Biochemist: The target is an SseB protein N-terminal domain-containing protein from Planctomycetia.

Target sequence: MSDSTESLESQLATAIEQRDAVLVRQLFEAAEFVLLTMSDDEDDDDEGANVFSTDLDGMHLVVAFTSEQTAGDFVHSMEEYYEEGDEIEGYVLDGDALLQYMPPEHGLFLNPESEQSLVIDHELLELVQKSEV

Starting minibinder: SPEEEKTFEFEITVTVDGEEETFTVKARVKIKGGLLYIKARLRSGGREFSFQMPFKVKNYEKIDDEKLLRKLEAIATIFARSLVRVLRRREQ

Predicted starting complex, target first:
């Protein structure tokens, strides 16, 4: 019996497809995530608008990355299009912190631009948030 | 508190897996305190996306509308490509 030495992204893809909230939670507990956001306490006027997000088929998604490398790859895909001095900041969170950060009725869009990009809808993410490990 | 808000409309075309898709984009940009707050809506046939993204620009006093439009076109293209890829995989 061969072992299952799969990447985090591959294991997440399988768990998400199976809608296995407990396994998704376990994978989150062992992972770190990167959010691209504005680090700005002085500007304090816009609620959750300071986080990279999108609306996909009426589903509100926070964009996140499963590593600094996938976040860096995404930012580098934009290097041809932005000027010297432009910057996008990244914050590293463990999985518990990310789950606590998530606003209600939001899902996650992981690793845009990657062939291994993943979407966790808000219903599954809610079950993940309620799971115990 | 002086804020500037600019609106842009343009088209972008993305190619995913050899298939092209053209989006009409409406973008609003709020400029405040050296930051750009971008909100955009993209439409193509039966598809509609939106995104929002804060973006820090150190020399914003020197950014004219032409440069801002090019930046918006690039950002919209990258996001549309990523989203189209996700949607097409879910439709298979």
């Amino acid at each position: 019996m061969s072992d299952s030495t799969e990447s985090l992204e591959s294991q997440l893809a399988t768990a998400i497809e199976q809608r296995d909230a407990v396994l998704v939670r376990q994978l989150f507990e062992a992972a770190e995530f990167v959010l691209l956001t504005m680090s700005d306490d002085e500007d304090d006027d816009d609620e959750g608008a300071n986080v990279f997000s999108t609306d996909l088929d009426g589903m509100h998604l926070v964009v996140a990355f499963t590593s600094e490398q996938t976040a860096g790859d995404f930012v580098h895909s934009m290097e041809e299009y932005y000027e010297e001095g432009d910057e996008i900041e990244g914050y590293v969170l463990d999985g518990d912190a990310l789950l606590q950060y998530m606003p209600p009725e939001h899902g996650l869009f992981l690793n845009p631009e990657s062939e291994q990009s993943l979407v966790i809808d808000h219903e599954l993410l809610e079950l993940v948030q309620k799971s115990e490990v | 508190s002086p804020e500037e808000e600019k609106t842009f409309e343009f088209e972008i075309t993305v190619t995913v897996d050899g298939e092209e898709e053209t989006f009409t984009v409406k973008a609003r940009v709020k400029i405040k305190g050296g930051l750009l707050y971008i909100k955009a809506r993209l439409r193509s046939g039966g598809r509609e996306f939106s995104f929002q993204m804060p973006f820090k620009v150190k020399n914003y006093e020197k950014i004219d509308d032409e440069k801002l439009l090019r930046k918006l076109e690039a950002i919209a293209t990258i996001f549309a490509r990523s989203l189209v890829r996700v949607l097409r995989r879910r439709e298979q």

All structures and binding effects here come from computational prediction, not laboratory measurement.

The first round is Q52Y. The binder's strand residue Gln52 touches target Ala49 and hydrogen-bonds to Ser53 through both backbone and side chain. Does tyrosine undermine what the starting template does well?

Structural biologist: No, it is predicted to keep pace. Tyrosine retains the packing and backbone bond, so the lost side-chain bond seems dispensable. The template stays.

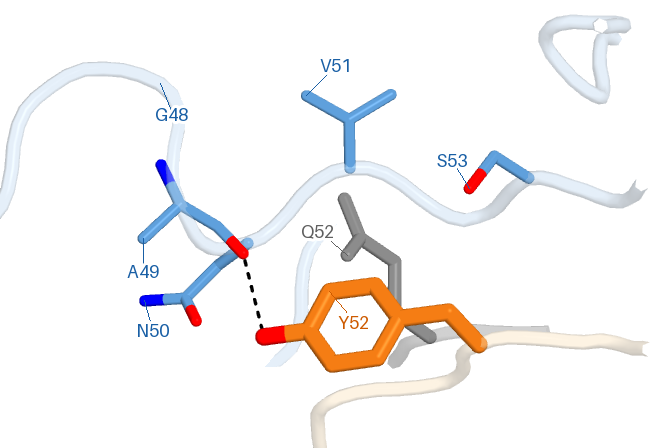
Q52Y, with the old side chain gray, the new one orange, and target residues including Ala49 and Ser53 blue. Here and below, any dashes link polar atoms that lie close in one sampled model; a bond that most other predictions lack is treated as absent in the text.

Biochemist: Binder Phe49, on that strand, rests against target Leu56, while helical Arg90 grazes target Leu56 and Met59. Characterise the effect of F49S/R90I.

Structural biologist: Neutral: modelled binding is unaltered, so neither is kept. Both new residues only brush the target. Gains elsewhere, including binder Met53 against target Phe74, may offset the lost packing.

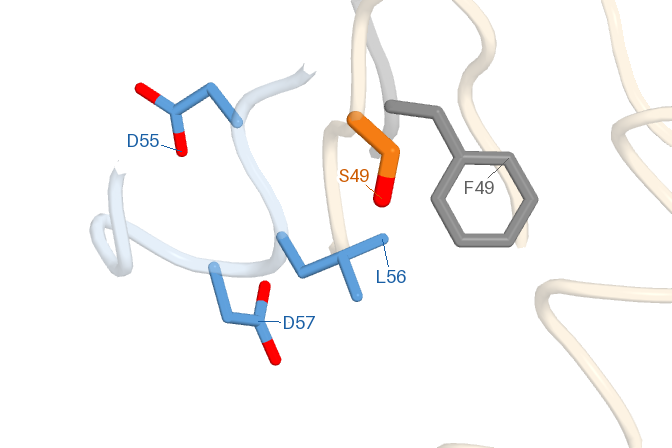
F49S beside target Asp55, Leu56 and Asp57.

Biochemist: On the same strand, Ser50 makes backbone hydrogen bonds to target Thr54 and Asp55, and binder Phe51 leans on that threonine. Estimate whether S50H/F51N improves, impairs or maintains binding.

Structural biologist: It likely impairs it. No reliable bound arrangement emerges, so disturbed strand pairing is only a guess.

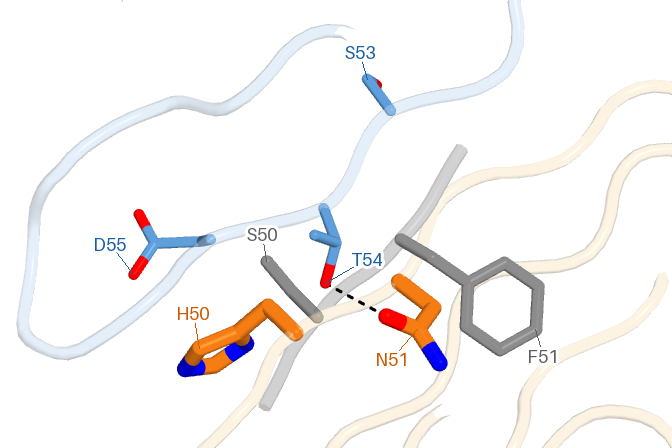
S50H/F51N near target Ser53, Thr54 and Asp55.

Biochemist: Ser82, in the binder's helix, touches target Pro112 and hydrogen-bonds to Glu113. Is the S82V variant a stronger binder than the template?

Structural biologist: No, it is predicted to be equivalent, and serine stays. Valine sits against target Phe109, Pro112 and Glu113, perhaps compensating for lost hydrogen bonds with nonpolar contact.

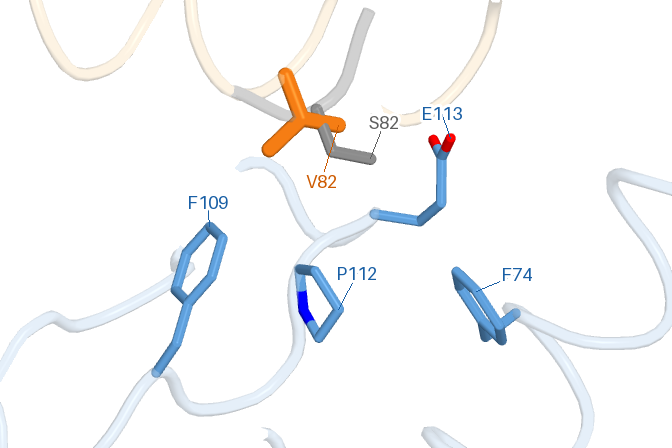
S82V among target Phe74, Phe109, Pro112 and Glu113.

Biochemist: Tyr37, on another binder strand, hardly reaches target Asn50. Does Y37N weaken binding?

Structural biologist: No, it strengthens predicted binding. Asparagine meets target Met38, and binder Phe79 gains contact with target Val63 and Phe109, so the interface may settle differently. This becomes the template.

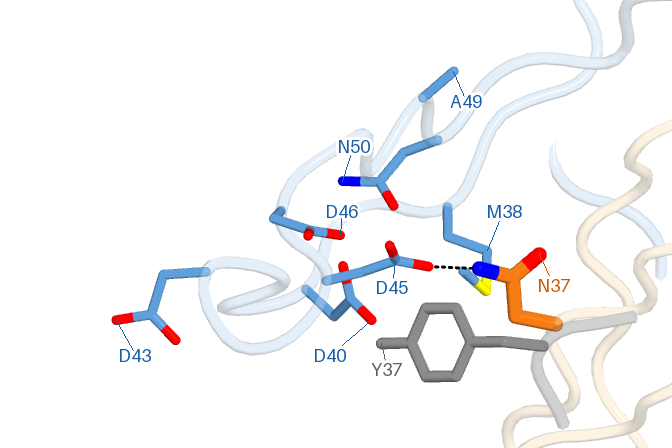
Y37N near target Met38, Ala49 and Asn50.

Biochemist: The binder's strand residue Lys56 pairs backbones with target Glu87 and forms a salt bridge with Glu89. Its helical Lys67 bridges to target Glu83. Does K56R/K67A undermine the template?

Structural biologist: No, it keeps pace in the model, without being adopted. Arginine preserves lysine's contacts. Alanine loses its partner, but binder Lys71 picks up target Glu83, which may compensate.

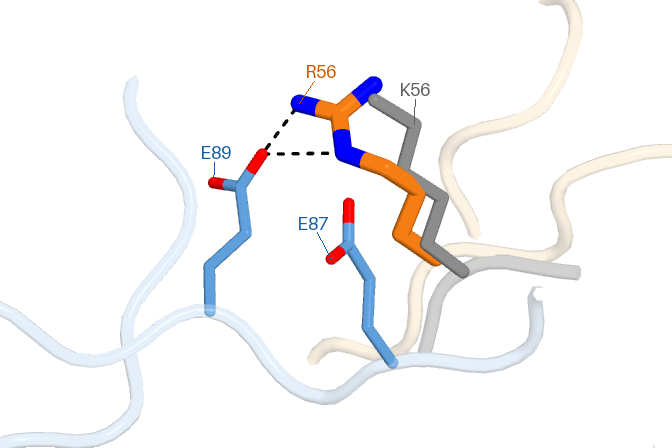
K56R beside target Glu87 and Glu89.

Biochemist: Along the binder's pairing strand, Phe49 touches target Leu56, and Phe55 touches target Tyr82, Asp86 and Ile88. How would you characterise F49M/F55W?

Structural biologist: Neutral: computed binding is unchanged, as is the template. Methionine only skims target Asp55 and Leu56, while tryptophan lies against target Met78 and Ile88. Both positions appear to tolerate some variation.

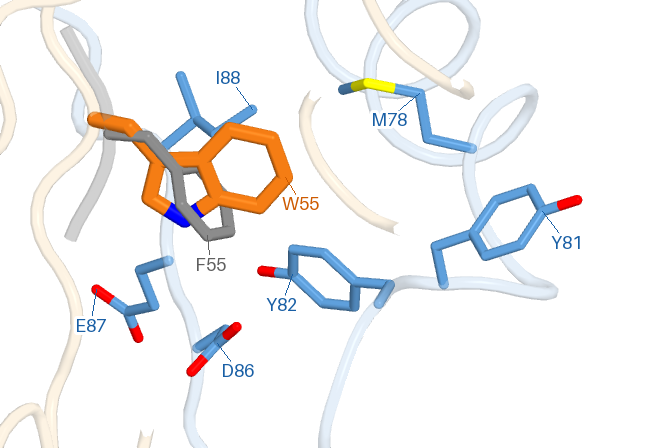
F55W among target Met78, Tyr82, Asp86 and Ile88.

Biochemist: Next is N37Y/F55M/K56R/I78V. Binder Asn37, Phe55 and Lys56 have the contacts just described, and helical Ile78 touches target Met78 and Glu113. What is your estimate?

Structural biologist: Predicted binding improves, and all four enter the template. Binder Val78 adds target Phe74 and Ser77, perhaps because a smaller side chain lets the helix sit closer. Met55 retains target Tyr82 and Asp86, Arg56 keeps the backbone pairing without the salt bridge, and the restored Tyr37 makes little contact. No single substitution can take the credit, but asparagine at 37 is evidently not essential.

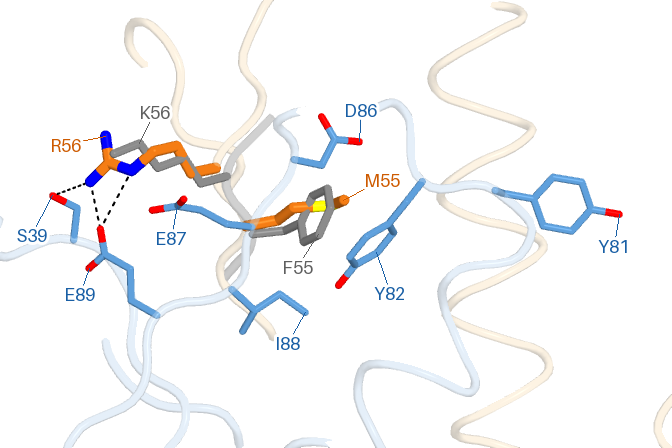
K56R and F55M near target Tyr82, Asp86, Glu87 and Glu89.

Biochemist: Binder Ser50 holds target Thr54 and Asp55 through its backbone. Is the S50A variant a stronger binder?

Structural biologist: No, it is predicted to be weaker. Both bonds survive, though binder Phe79 loses target Val63. The local contacts don't explain the preference for serine.

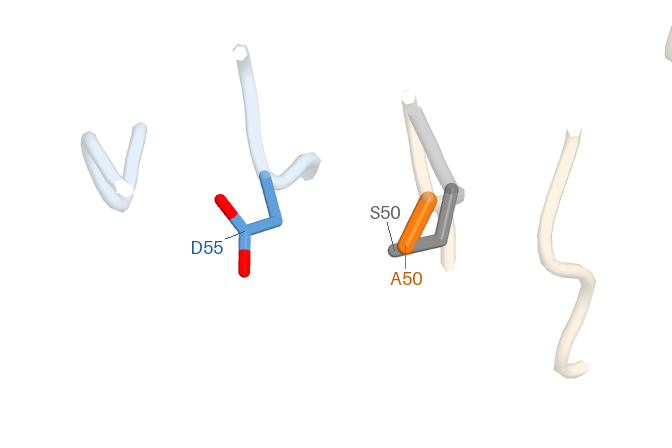
S50A beside target Asp55.

Biochemist: Arg81, on the binder's helix, forms a salt bridge with Glu113 in a target loop. Does R81Y weaken binding?

Structural biologist: Yes, in the prediction it does. Tyrosine finds no stable partner, and binder Val78 and Ser82 also lose hold of that glutamate. The positive charge probably anchors a small network around this loop.

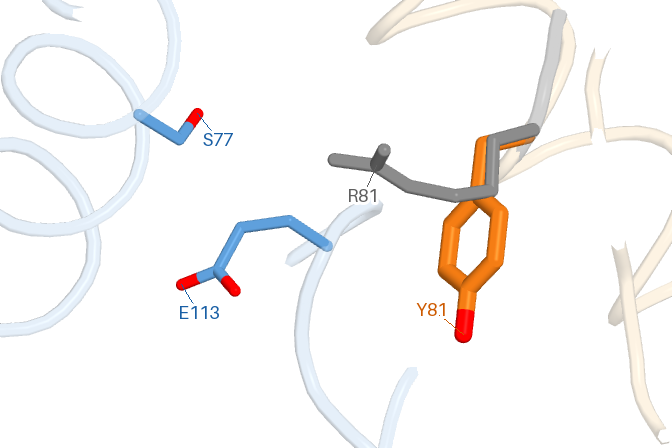
R81Y near target Ser77 and Glu113.

Biochemist: On the binder's strands, Tyr37 grazes target Glu47 and Ala49, Lys39 has no lasting contact, and Pro54 touches target Thr37 and Met38. Its loop residue Lys58 meets target Gly85. Does Y37M/K39Q/P54M/K58Y undermine the template?

Structural biologist: Yes, it undermines modelled binding. Binder Met37 and Gln39 engage nothing consistently, Tyr58 keeps the glycine contact, and Met54 shifts to target Asn50. Losing proline's compact, rigid fit may matter, although this round doesn't isolate it.

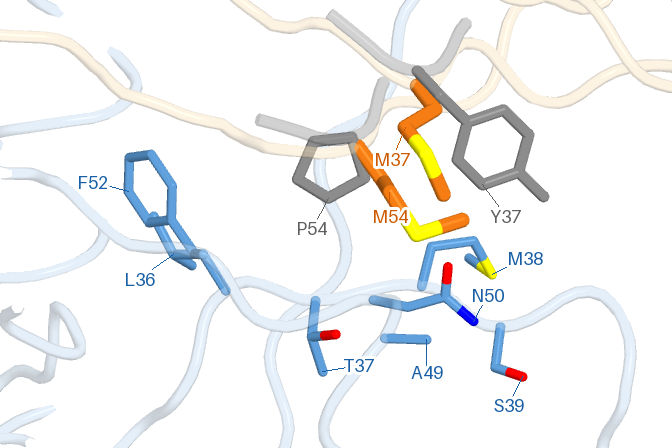
P54M and Y37M near target Thr37, Met38, Ala49 and Asn50.

Biochemist: The binder's strand residue Lys32 has no steady partner, and Phe49 touches target Leu56. On its helix, Lys71 bridges to target Asp86 and Val86 touches target Phe109. Characterise K32Y/F49Y/K71H/V86I.

Structural biologist: Very unfavourable: predicted binding suffers greatly. Tyr32 brushes target Asp43, the other three keep their partners, and His71 and Ile86 add target Tyr82 and Val119 respectively. However, the salt bridge gives way to a hydrogen bond, binder Phe79 loses target Val63, and binder Phe79 and Leu83 both lose target Phe109. Poorer seating of the helix may outweigh the additions.

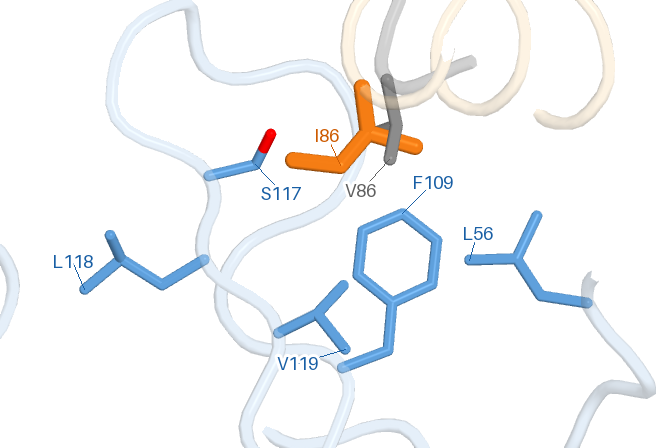
V86I among target Leu56, Phe109 and Val119.

Biochemist: On the binder's strands, Lys30 touches target Glu47 and Arg56 pairs with target Glu87. On its helix, Leu83 contacts target Leu56 and Phe109, and Arg90 grazes target Met59. Would K30R/R56K/L83H/R90F improve, impair or maintain binding?

Structural biologist: It is expected to impair it. Arg30 loses contact, although Lys56 gains a bridge to target Glu89 and Phe90 reaches target Val119. His83 keeps leucine's partners and hydrogen-bonds to target Thr54, but binder Phe79 loses much of its packing. A polar ring may suit this greasy patch poorly, though any of the four could contribute.

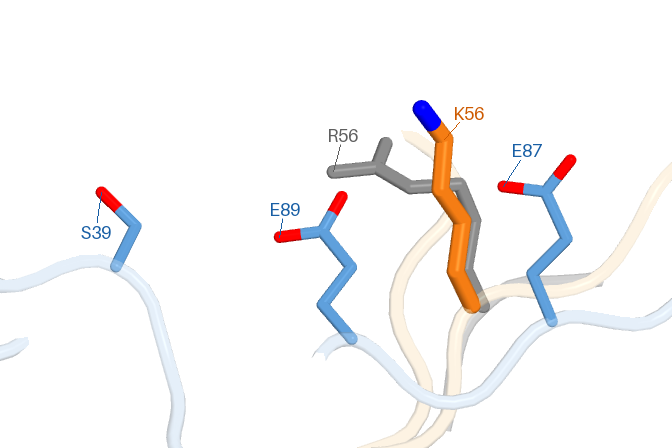
R56K beside target Ser39, Glu87 and Glu89.

Biochemist: The binder's strand residue Leu35 makes no regular contact, while Val78 nestles among target Phe74, Ser77, Met78 and Glu113. Is the L35T/V78F variant stronger?

Structural biologist: No, computed binding is weaker. Thr35 reaches target Met38, and Phe78 keeps valine's partners. The ring may be too bulky, or threonine may support the binder's fold less well; the contacts don't settle it.

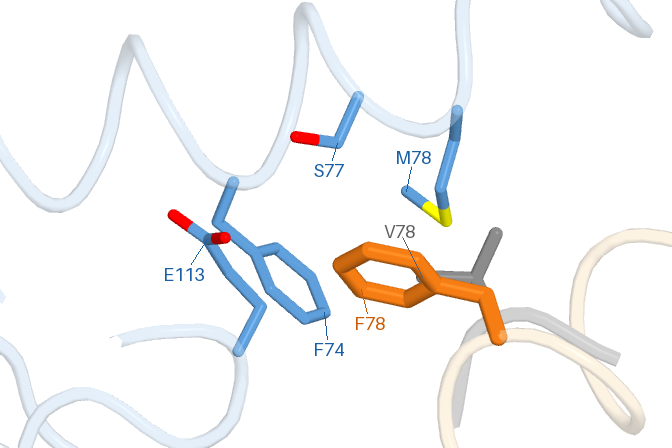
V78F among target Phe74, Ser77, Met78 and Glu113.

Biochemist: Binder Arg56 lies against target Glu87 and pairs with its backbone. Does R56Y weaken binding?

Structural biologist: Yes, according to the model. Tyrosine preserves both interactions, so charge is a plausible reason: lysine and arginine both complement this acidic stretch, whereas tyrosine is neutral.

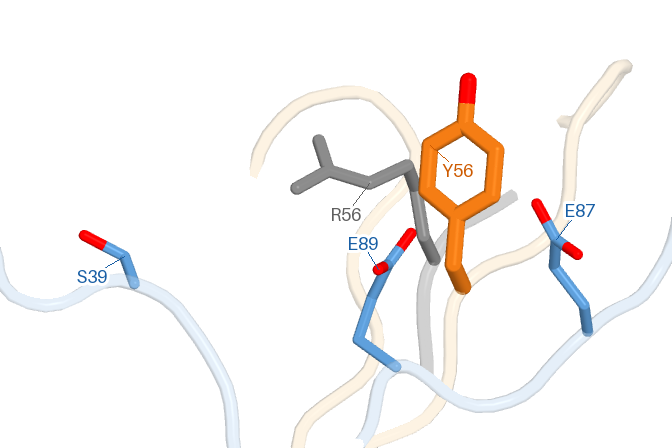
R56Y beside target Ser39, Glu87 and Glu89.

Biochemist: Binder Gln52 still touches target Ala49 and bonds to Ser53, while helical Ala74 rests on target Tyr81. Does Q52F/A74R undermine what the template does well?

Structural biologist: No, it is predicted to build on it, and both are carried forward. Phe52 keeps the backbone bond and lies against target Asn50 and Val51. Arg74 reaches target Met78, Glu79 and Tyr81. A long, positive side chain plausibly suits that acidic region, but the two contributions can't be separated.

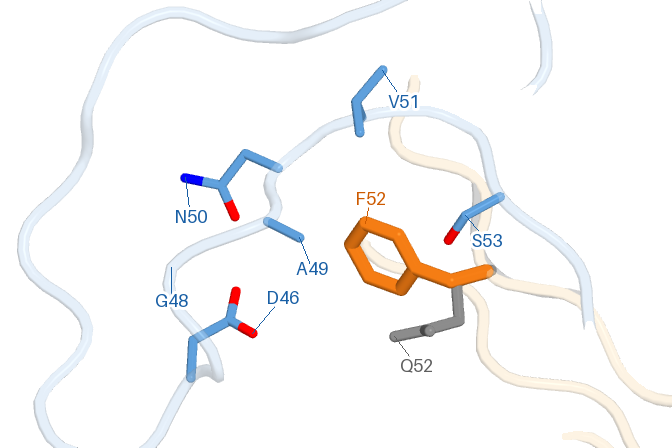
Q52F near target Ala49, Asn50, Val51 and Ser53.

Biochemist: Phe79, on the binder's helix, contacts target Phe52, Thr54, Val63, Phe74, Phe109 and Pro112. Characterise the effect of F79W.

Structural biologist: Favourable: predicted binding improves, giving a new template. Tryptophan exchanges target Phe109 and Pro112 for Ser53 and Met78 while keeping the rest, and binder Leu83 gains target Thr54. The larger ring probably fills this mostly hydrophobic site better.

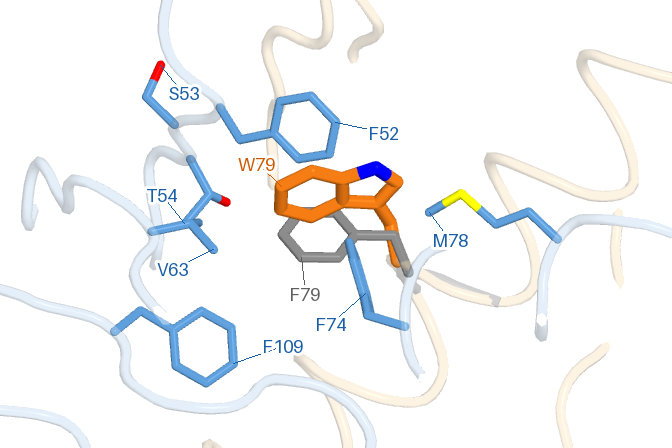
F79W among target Phe52, Thr54, Val63, Phe74 and Met78.

Biochemist: Along the binder's helix, Lys71 now bridges to target Glu84, and Arg74 to target Glu80 and Glu84. Binder Ser82 and Arg85 both hydrogen-bond to target Glu113. Estimate the effect of K71R/R74S/S82N/R85Y.

Structural biologist: It likely impairs binding, so the template stands. Arg71 switches to target Asp86, and Asn82 preserves serine's bonds. Ser74 keeps a bond to the backbone of target Met78 but cannot form salt bridges, while Tyr85 merely grazes target Ser117. Removing two positive charges from beside an acidic surface may explain the predicted loss.

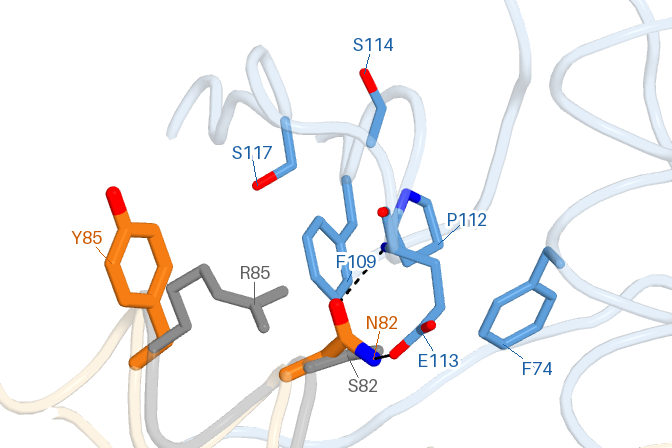
S82N and R85Y near target Phe109, Pro112, Glu113 and Ser117.

Biochemist: Which design is best overall?

Structural biologist: The one carrying Q52F/F55M/K56R/A74R/I78V/F79W. It is predicted to bind far better than the start, with a confidently modelled interface.

Its sequence: SPEEEKTFEFEITVTVDGEEETFTVKARVKIKGGLLYIKARLRSGGREFSFFMPMRVKNYEKIDDEKLLRKLERIATVWARSLVRVLRRREQ

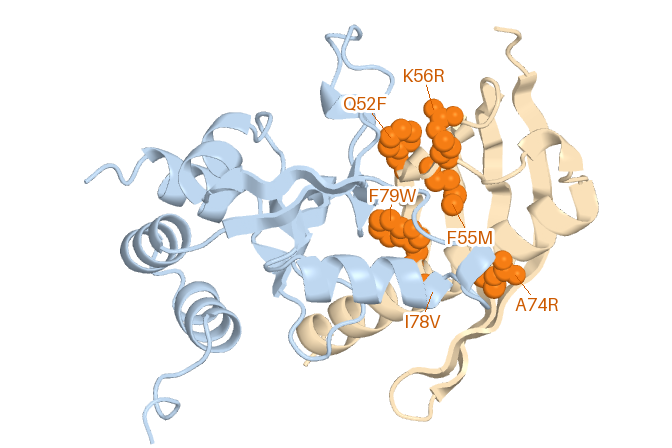
The final complex, with the target pale blue, the binder pale orange, and side chains that differ from the start as orange spheres.

Biochemist: What does this target want from a binder?

Structural biologist: The predictions favour a paired strand beside a closely fitted helix. The strand's backbone at binder positions 50, 52 and 56 bonds to target Asp55, Ser53 and Glu87 respectively. Side chains still matter there: serine is preferred to alanine at 50, and a positive residue suits 56. Position 52 accepts aromatic rings, while 49 and 55 seem more forgiving.

On the binder's helix, they favour tryptophan at 79, against target Phe52, Val63 and Phe74, flanked by the binder's smaller hydrophobic Val78, Leu83 and Val86. Around that core, binder Arg81 and Ser82 hold target Glu113, while binder Lys71 and Arg74 meet the acidic patch at target Glu80 and Glu84.

They disfavour replacing the positive charge at binder 56 or 81 with tyrosine. On the less direct evidence of combined substitutions, they also discourage extra bulk at 78, a polar residue at 83, and changes to the binder's Ser50 and Phe51 pair or Pro54. A new contact seems worth little if the helix's hydrophobic packing loosens to make it.